Scientist: The target is an Hsp70 family protein from Francisella tularensis, possibly a single domain of it.

Target sequence: NLIHSSRKSIQELGDKVTSAEKEKIEEACKELEAATKGDDKQEIEAKTKALEEAFAPIAQKAYAEQAQAAGAQGGAKAEEPKKEEDG

Starting nanobody, numbered sequentially along the chain: QVQLQESGGGLVQAGGSLRLSCAASGTGFNVLARGWYRQAPGKEREFVATIFSSGIIKYADSVKGRFTISRDNAKNTVYLQMNSLKPEDTAVYYCAVLVLDSRLEAYWGQGTQVTVSS

This is the structural model for those sequences.
Amino acid sequence: NLIHSSRKSIQELGDKVTSAEKEKIEEACKELEAATKGDDKQEIEAKTKALEEAFAPIAQKAYAEQAQAAGAQGGAKAEEPKKEEDG
Amino acid sequence: QVQLQESGGGLVQAGGSLRLSCAASGTGFNVLARGWYRQAPGKEREFVATIFSSGIIKYADSVKGRFTISRDNAKNTVYLQMNSLKPEDTAVYYCAVLVLDSRLEAYWGQGTQVTVSS
């Protein structure tokens, strides 16, 4: 359930998501929600893409934050290891 | 839990091409995006390309027009075709999967080395 997961994600991410990003995601969620009531598959697909596009900047931030943590550990290079015990 | 395996790296001369593959395995996942990042020695990991579950694609400006991301959903595999390679593309390339859950958690592969000689 993409709408549910999207709303939950911006709630859980809180301050990691700007007000502008939250507004775009919530608007896209509302539009997709409305489209699902109308049963137009093409419209539902279009609104799904719009929701994912609204997530693009947040996805890049999430990758960047997690990549920097991995890169810092990789620089100090514990074994393949993984730092992974942290997750 | 998602497990990722990269392949296809190697040594290539400038102007050459390589194709990277990343196979994913694991149990049910709400994948938002699959992508590639790279890290040169002593530098931070940087974005290269991502493909979203809907098919939306984003590239870093430094690779746009030279790299192409694609996927095979039946094999749960994402690819990165790298053309017109430059020495500055030298890095370890990491596959990543972003899972749409309550925290947008990223999972990373072990990396595959790409070295572009001049």

Colleague: All structures and binding effects here are computed estimates that no experiment has checked.

Scientist: The first round makes F52I, S54K and E105T in the binder. F52 rests against target E52, A56 and A59, S54 touches K49 and hydrogen-bonds to E52, and E105 grazes Q66. What happens?

Colleague: The ranking is essentially unchanged, so the baseline stays. I52 keeps only A56, K54 only K49, and T105 still grazes Q66. New contacts from binder A33 and L98 may offset the losses.

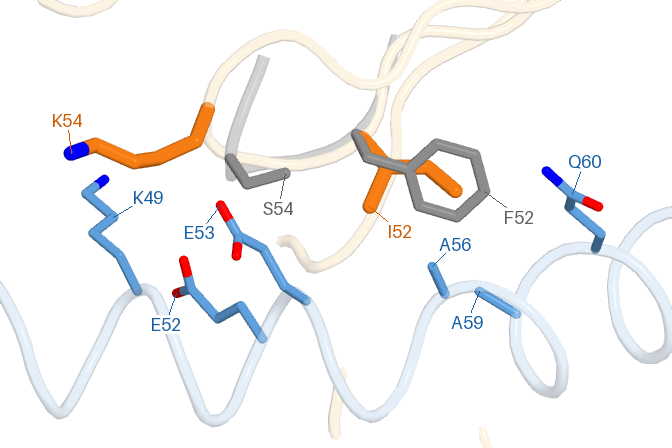
F52I and S54K near target K49, E52 and A56, with old side chains gray, new ones orange and target residues blue. The close-ups each come from a single predicted structure, whose polar contacts are dashed; the text goes by what most predictions agree on, which may be fewer bonds.

Scientist: What about F52L with L104D? Binder L104 lies against target L13 and F55, and its backbone bonds to Q66.

Colleague: That ranks worse, and no reliable pose emerges. Placing a charged aspartate among hydrophobic side chains is probably costly, though F52L may contribute.

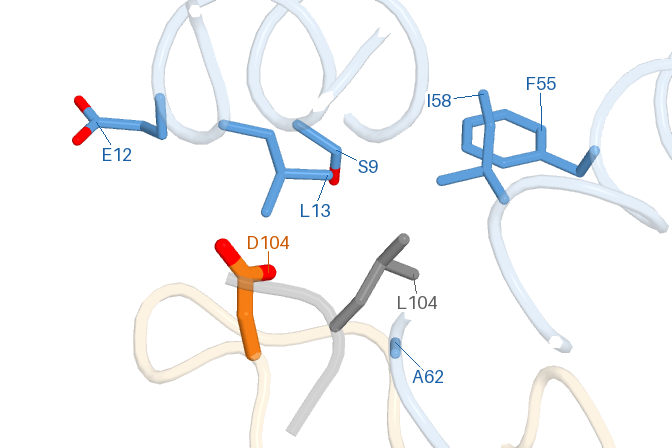
L104D beside target L13, F55, I58 and A62.

Scientist: Next come G35S and D101G. G35 only brushes target Y63, while D101 bonds to target S9 through its backbone.

Colleague: They finish about level with the baseline, which stands. The pose moves, S35 hydrogen-bonds to Y63, and the backbone at 101 switches to target S5. Contacts with target K8 and Q68 disappear, so gains and losses may cancel.

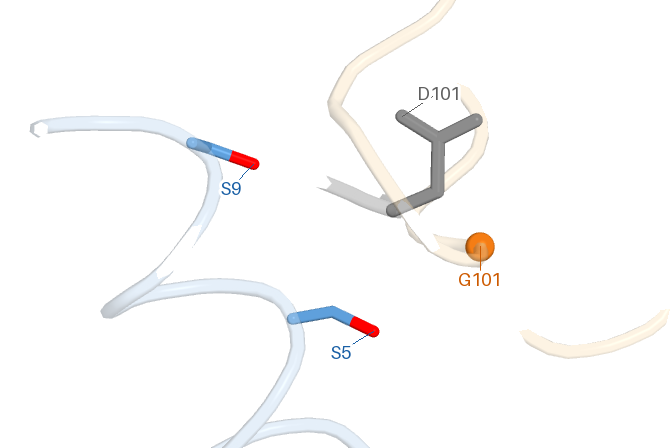
D101G with target S5 and S9.

Scientist: And A96P with R103K? A96 sits against target Y63, and R103 skims target L13.

Colleague: Again the score hardly moves, and neither is kept. P96 holds its place against Y63 and adds a backbone hydrogen bond, while K103 remains peripheral. Exchanging one long, positive side chain for another presumably changes little.

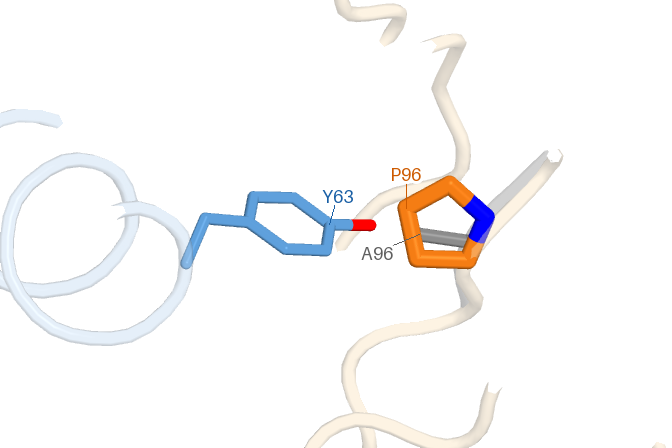
A96P next to target Y63.

Scientist: Now L98F and S102I. L98 contacts target A59 and Y63, with a backbone bond to Y63, and S102 meets target K8 and E12.

Colleague: The pair is inferior by the score and leaves the pose uncertain. Phenylalanine may crowd the target helix, or isoleucine may suit its charged neighbours poorly.

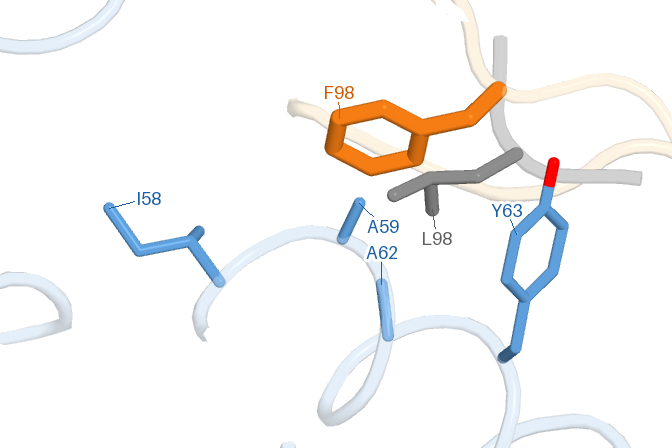
L98F among target I58, A59, A62 and Y63.

Scientist: How do L32I and S102V fare? L32 leans on target E52 and F55, and S102 is still beside K8 and E12.

Colleague: They are predicted to destabilize the complex, with no dependable placement. Both introduce branching close to the backbone, which could constrain the loops, but their effects can't be separated.

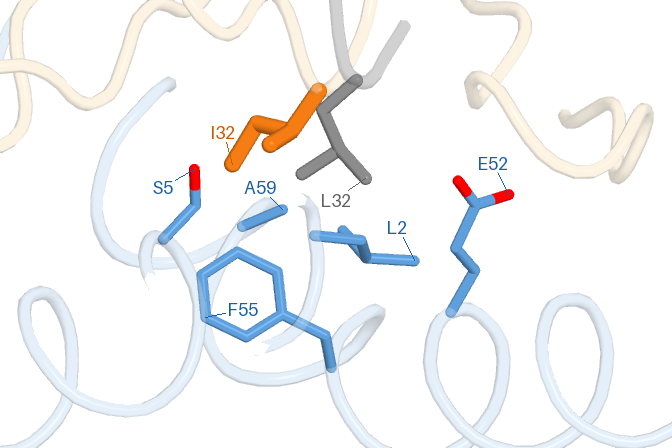
L32I near target E52 and F55.

Scientist: Then there are G28I and A33N, in CDR1. G28 has no lasting target contact, and the A33 backbone bonds to target Y63.

Colleague: The modelled interface improves, and this becomes the baseline. N33 keeps the backbone bond, adds another hydrogen bond to Y63 and nestles against it. That plausibly helps, since an amide can pair with tyrosine's hydroxyl. I28 stays off the target, but an indirect contribution remains possible.

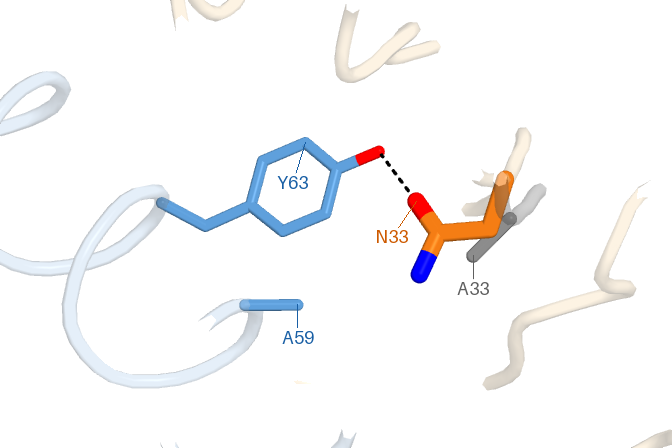
A33N with target A59 and Y63.

Scientist: Take S53K, L100A and L104I together. S53 now grazes target E52, L100 touches S5 and F55, and L104 contacts L13, F55 and A62 while bonding to Q66.

Colleague: The modelled interface deteriorates. The binder shifts, K53 finds no steady partner, and A100 loses F55. I104 moves toward target S5 and S9, keeping F55 but giving up the Q66 bond. Binder N33 also loses its backbone bond to Y63. Reshaping both leucines likely loosens CDR3's fit.

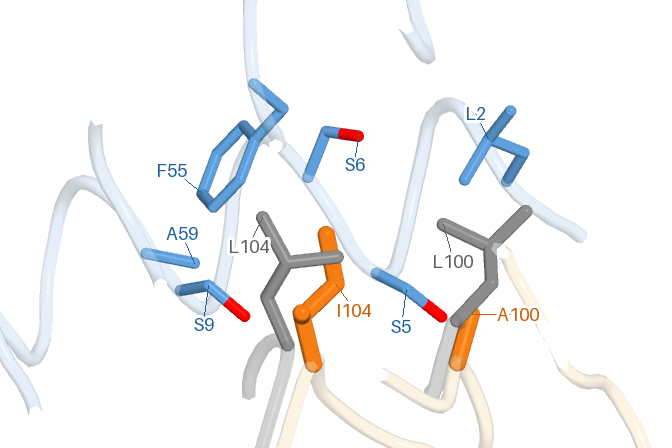
L100A and L104I near target S5, S9 and F55.

Scientist: What does R103G do alone? The arginine makes only glancing contact with target L13 and Q66.

Colleague: It is predicted to stabilize the complex and is carried forward. The G103 backbone hydrogen-bonds to target S9, and binder S102 trades its E12 contact for a bond to K8. Glycine's small size and flexibility probably let the loop approach the helix.

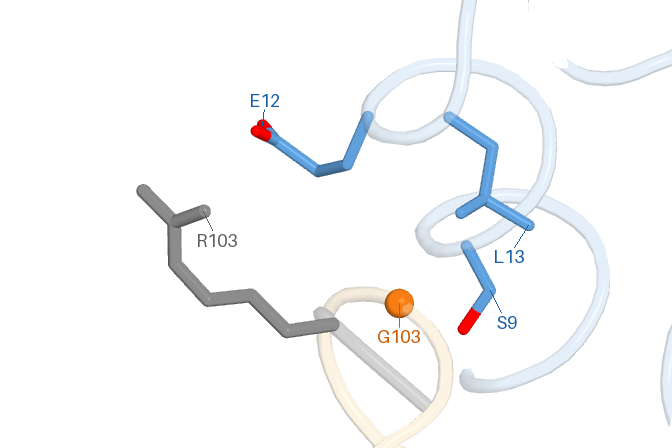
R103G by target S9, E12 and L13.

Scientist: Suppose S54N, I56N and S102N come together. S54 bonds to target E52, I56 lies along K49 and E53, and S102 bonds to K8.

Colleague: That ranks far worse, without a trustworthy pose. Asparagine at 56 gives up a hydrophobic surface that may cover the carbon stems of those charged residues. Either serine swap could also disturb hydrogen bonding.

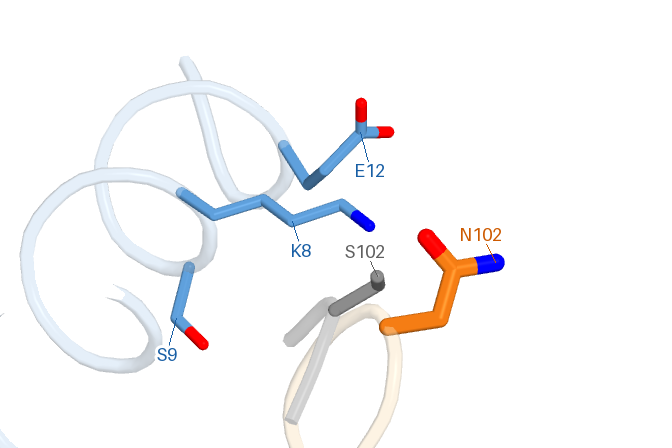
S102N near target K8, S9 and E12.

Scientist: How about S54G and D101F? S54 touches target K49 and makes both side-chain and backbone bonds to E52. The D101 backbone bonds to S9.

Colleague: The modelled interface deteriorates sharply. G54 retains only the backbone bond, F101 loses its S9 bond and merely brushes the helix, and binder S102 loses its bond to K8. Since S54K gave up the E52 bonds in a neutral round, I suspect the bulky phenylalanine, though neither swap is isolated.

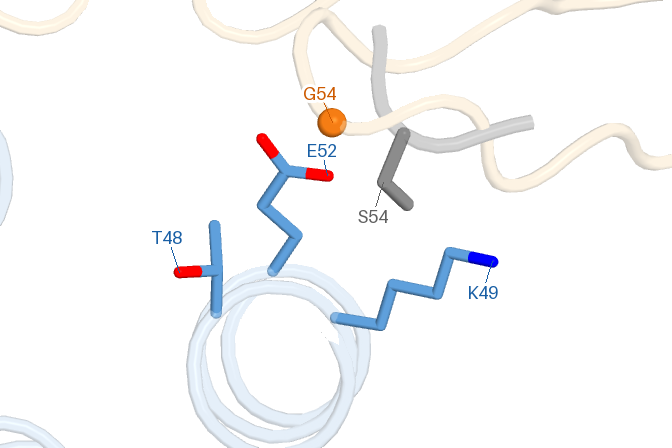
S54G with target T48, K49 and E52.

Scientist: The next round combines K58D, L98I and Y107W. K58 forms a salt bridge with target E53 and touches A56, L98 sits against A59 and Y63, and Y107 has no regular partner.

Colleague: It is far inferior by the score, and the binder's placement is unresolved. Aspartate could repel E53, and isoleucine may fit less well against Y63. The tryptophan's role is unclear.

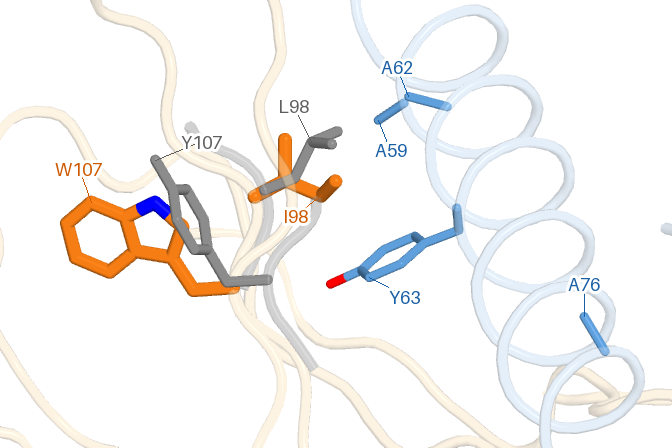
L98I and Y107W, shown with target A59, A62, Y63 and A76.

Scientist: And I56K with L100I? I56 covers target K49 and E53, while L100 meets S5 and F55.

Colleague: These are predicted to destabilize the complex greatly, and no convincing pose appears. Lysine brings positive charge near K49, although E53 might compensate. Isoleucine branches earlier than leucine and may reach F55 less well.

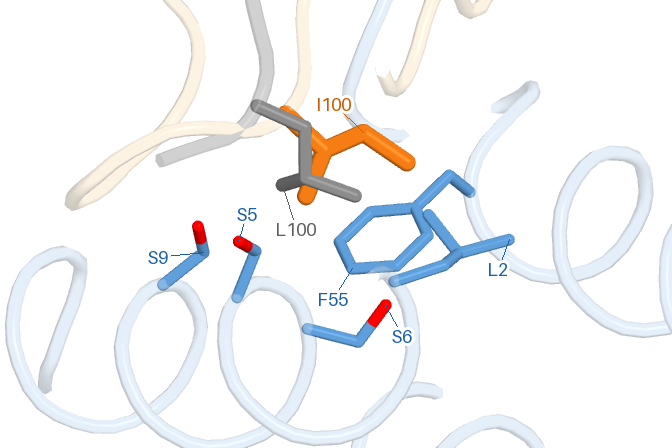
L100I facing target L2, S5, S6, S9 and F55.

Scientist: Now K58Y and L100W. K58 has that salt bridge to target E53 and the A56 contact, and L100 touches S5 and F55.

Colleague: The pair ranks better and becomes the baseline. In a shifted pose, W100 spreads across target L2, S5, S6, S9 and F55, and binder G103 adds a backbone bond to E12. Y58 keeps A56 without the salt bridge, and S102 leaves K8. The broad indole ring plausibly fills the space between the helices, though Y58 may share the credit.

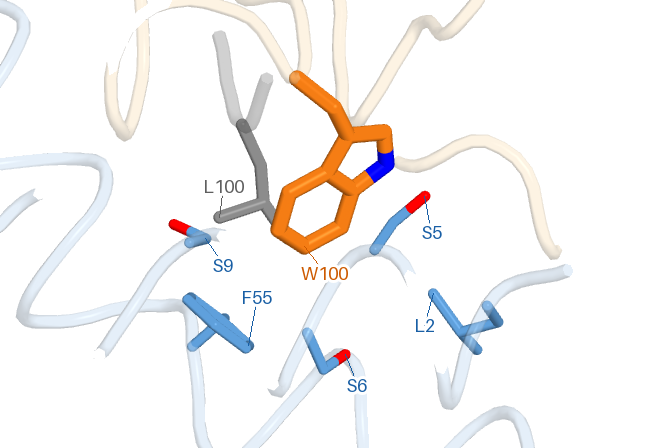
L100W against target L2, S5, S6, S9 and F55.

Scientist: What follows from T50V, D101S and E105R? T50 has no persistent contact, D101 now skims target E12, and E105 skims Q66.

Colleague: The result is superior by the score, so all three join the baseline. V50 grazes target Y63, while S101 and R105 keep the same faint contacts. Those contacts don't explain the gain. Removing negative charge near an acidic target surface is one possibility.

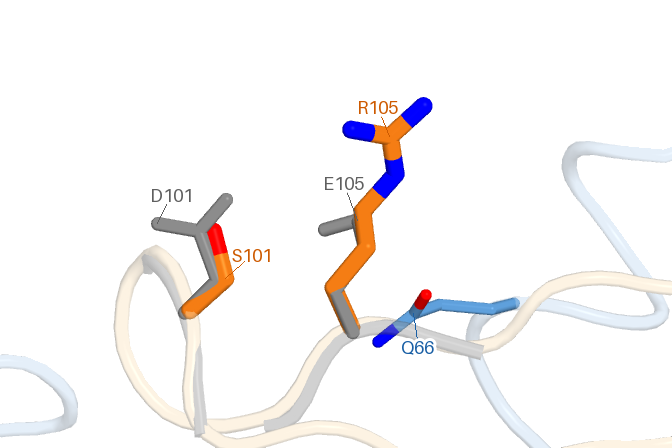
D101S and E105R, shown with target Q66.

Scientist: Consider F52L, I56Q and W100N. F52 touches target E52 and A56, I56 meets K49 and E53, and W100 spans the patch from L2 to F55.

Colleague: This ranks much worse and yields no credible pose. Two aromatic rings are lost and two hydrophobic positions turn polar, which probably strips away much of the packing. No single swap can be blamed.

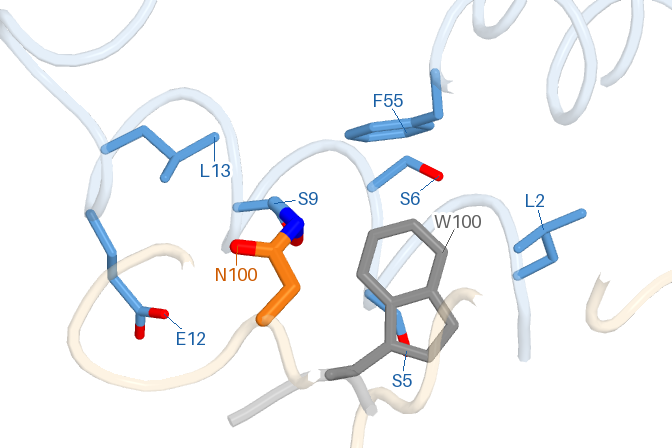
W100N near target L2, S5, S6, S9 and F55.

Scientist: What of I57Y and G103Q? I57 has no stable target contact, and the G103 backbone bonds to target S9 and E12.

Colleague: They are predicted to destabilize the complex substantially. Y57 finds no partner, and Q103 loses both bonds, only grazing target E12 and K16. As the pose moves, binder L32 leaves F55 and L104 leaves I58. This fits the idea that a side chain at 103 holds the loop away, though Y57 may also matter.

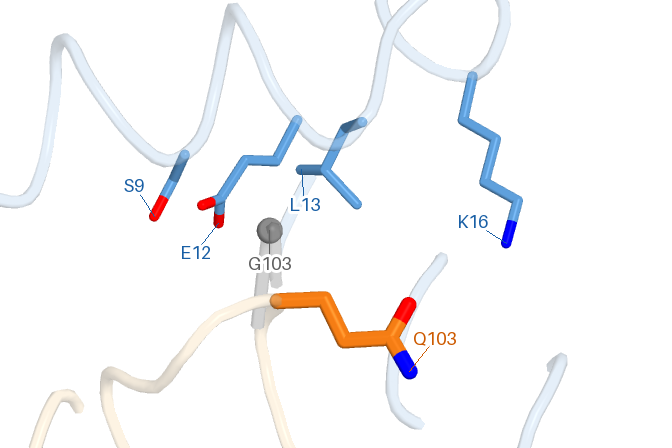
G103Q beside target S9, E12, L13 and K16.

Scientist: And I57P by itself, at that same position without a steady contact?

Colleague: It is inferior by the score. P57 makes no lasting contact either, yet the pose shifts. Proline removes a backbone hydrogen-bond donor and restricts the chain, so it may distort CDR2 beside binder I56 and Y58.

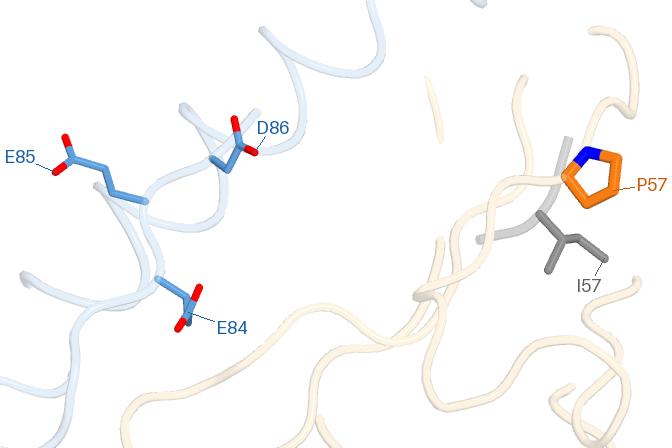
I57P, shown with target E84, E85 and D86.

Scientist: Which design comes out best overall?

Colleague: The one carrying G28I, A33N, T50V, K58Y, L100W, D101S, R103G and E105R. It ranks far better than the start, and its interface is predicted with confidence.

Final sequence: QVQLQESGGGLVQAGGSLRLSCAASGTIFNVLNRGWYRQAPGKEREFVAVIFSSGIIYYADSVKGRFTISRDNAKNTVYLQMNSLKPEDTAVYYCAVLVWSSGLRAYWGQGTQVTVSS

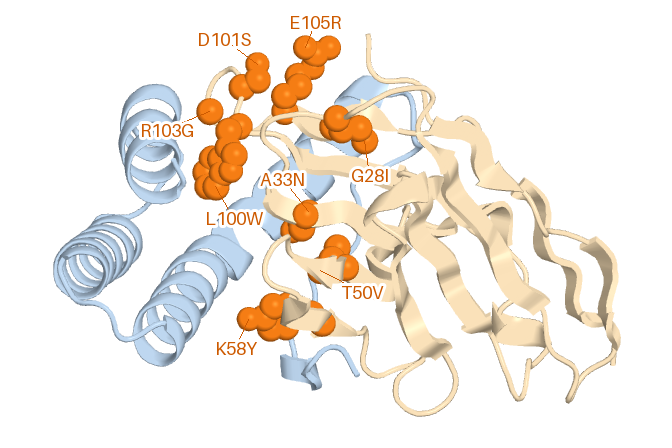
The whole final complex, with the target pale blue, the binder pale orange and side chains that differ from the start as orange spheres.

Scientist: So what does this target want from a binder?

Colleague: The predictions favor hydrophobic coverage of its helices, secured by hydrogen bonds. Around target F55, that means leucines at binder 32 and 104 and a broad aromatic at 100, which also reaches L2, S5, S6 and S9. Target Y63 is surrounded by binder Y37, A96, L98, A106 and W108, with an asparagine at 33 supplying hydrogen bonds.

Glycine is favored at binder 103, where the backbone bonds to target S9 and E12, while the backbones of 104 and 106 hold Q66. In CDR2, the best model places binder F52, I56 and Y58 along the target helix from K49 to A56, with S54 bonding to E52.

The predictions argue against proline at binder 57. More tentatively, because these swaps came in combinations, they disfavor charge at 104, polar residues at 56, smaller or beta-branched residues at 100, bulk at 101 or 103, and replacing L98 or S102.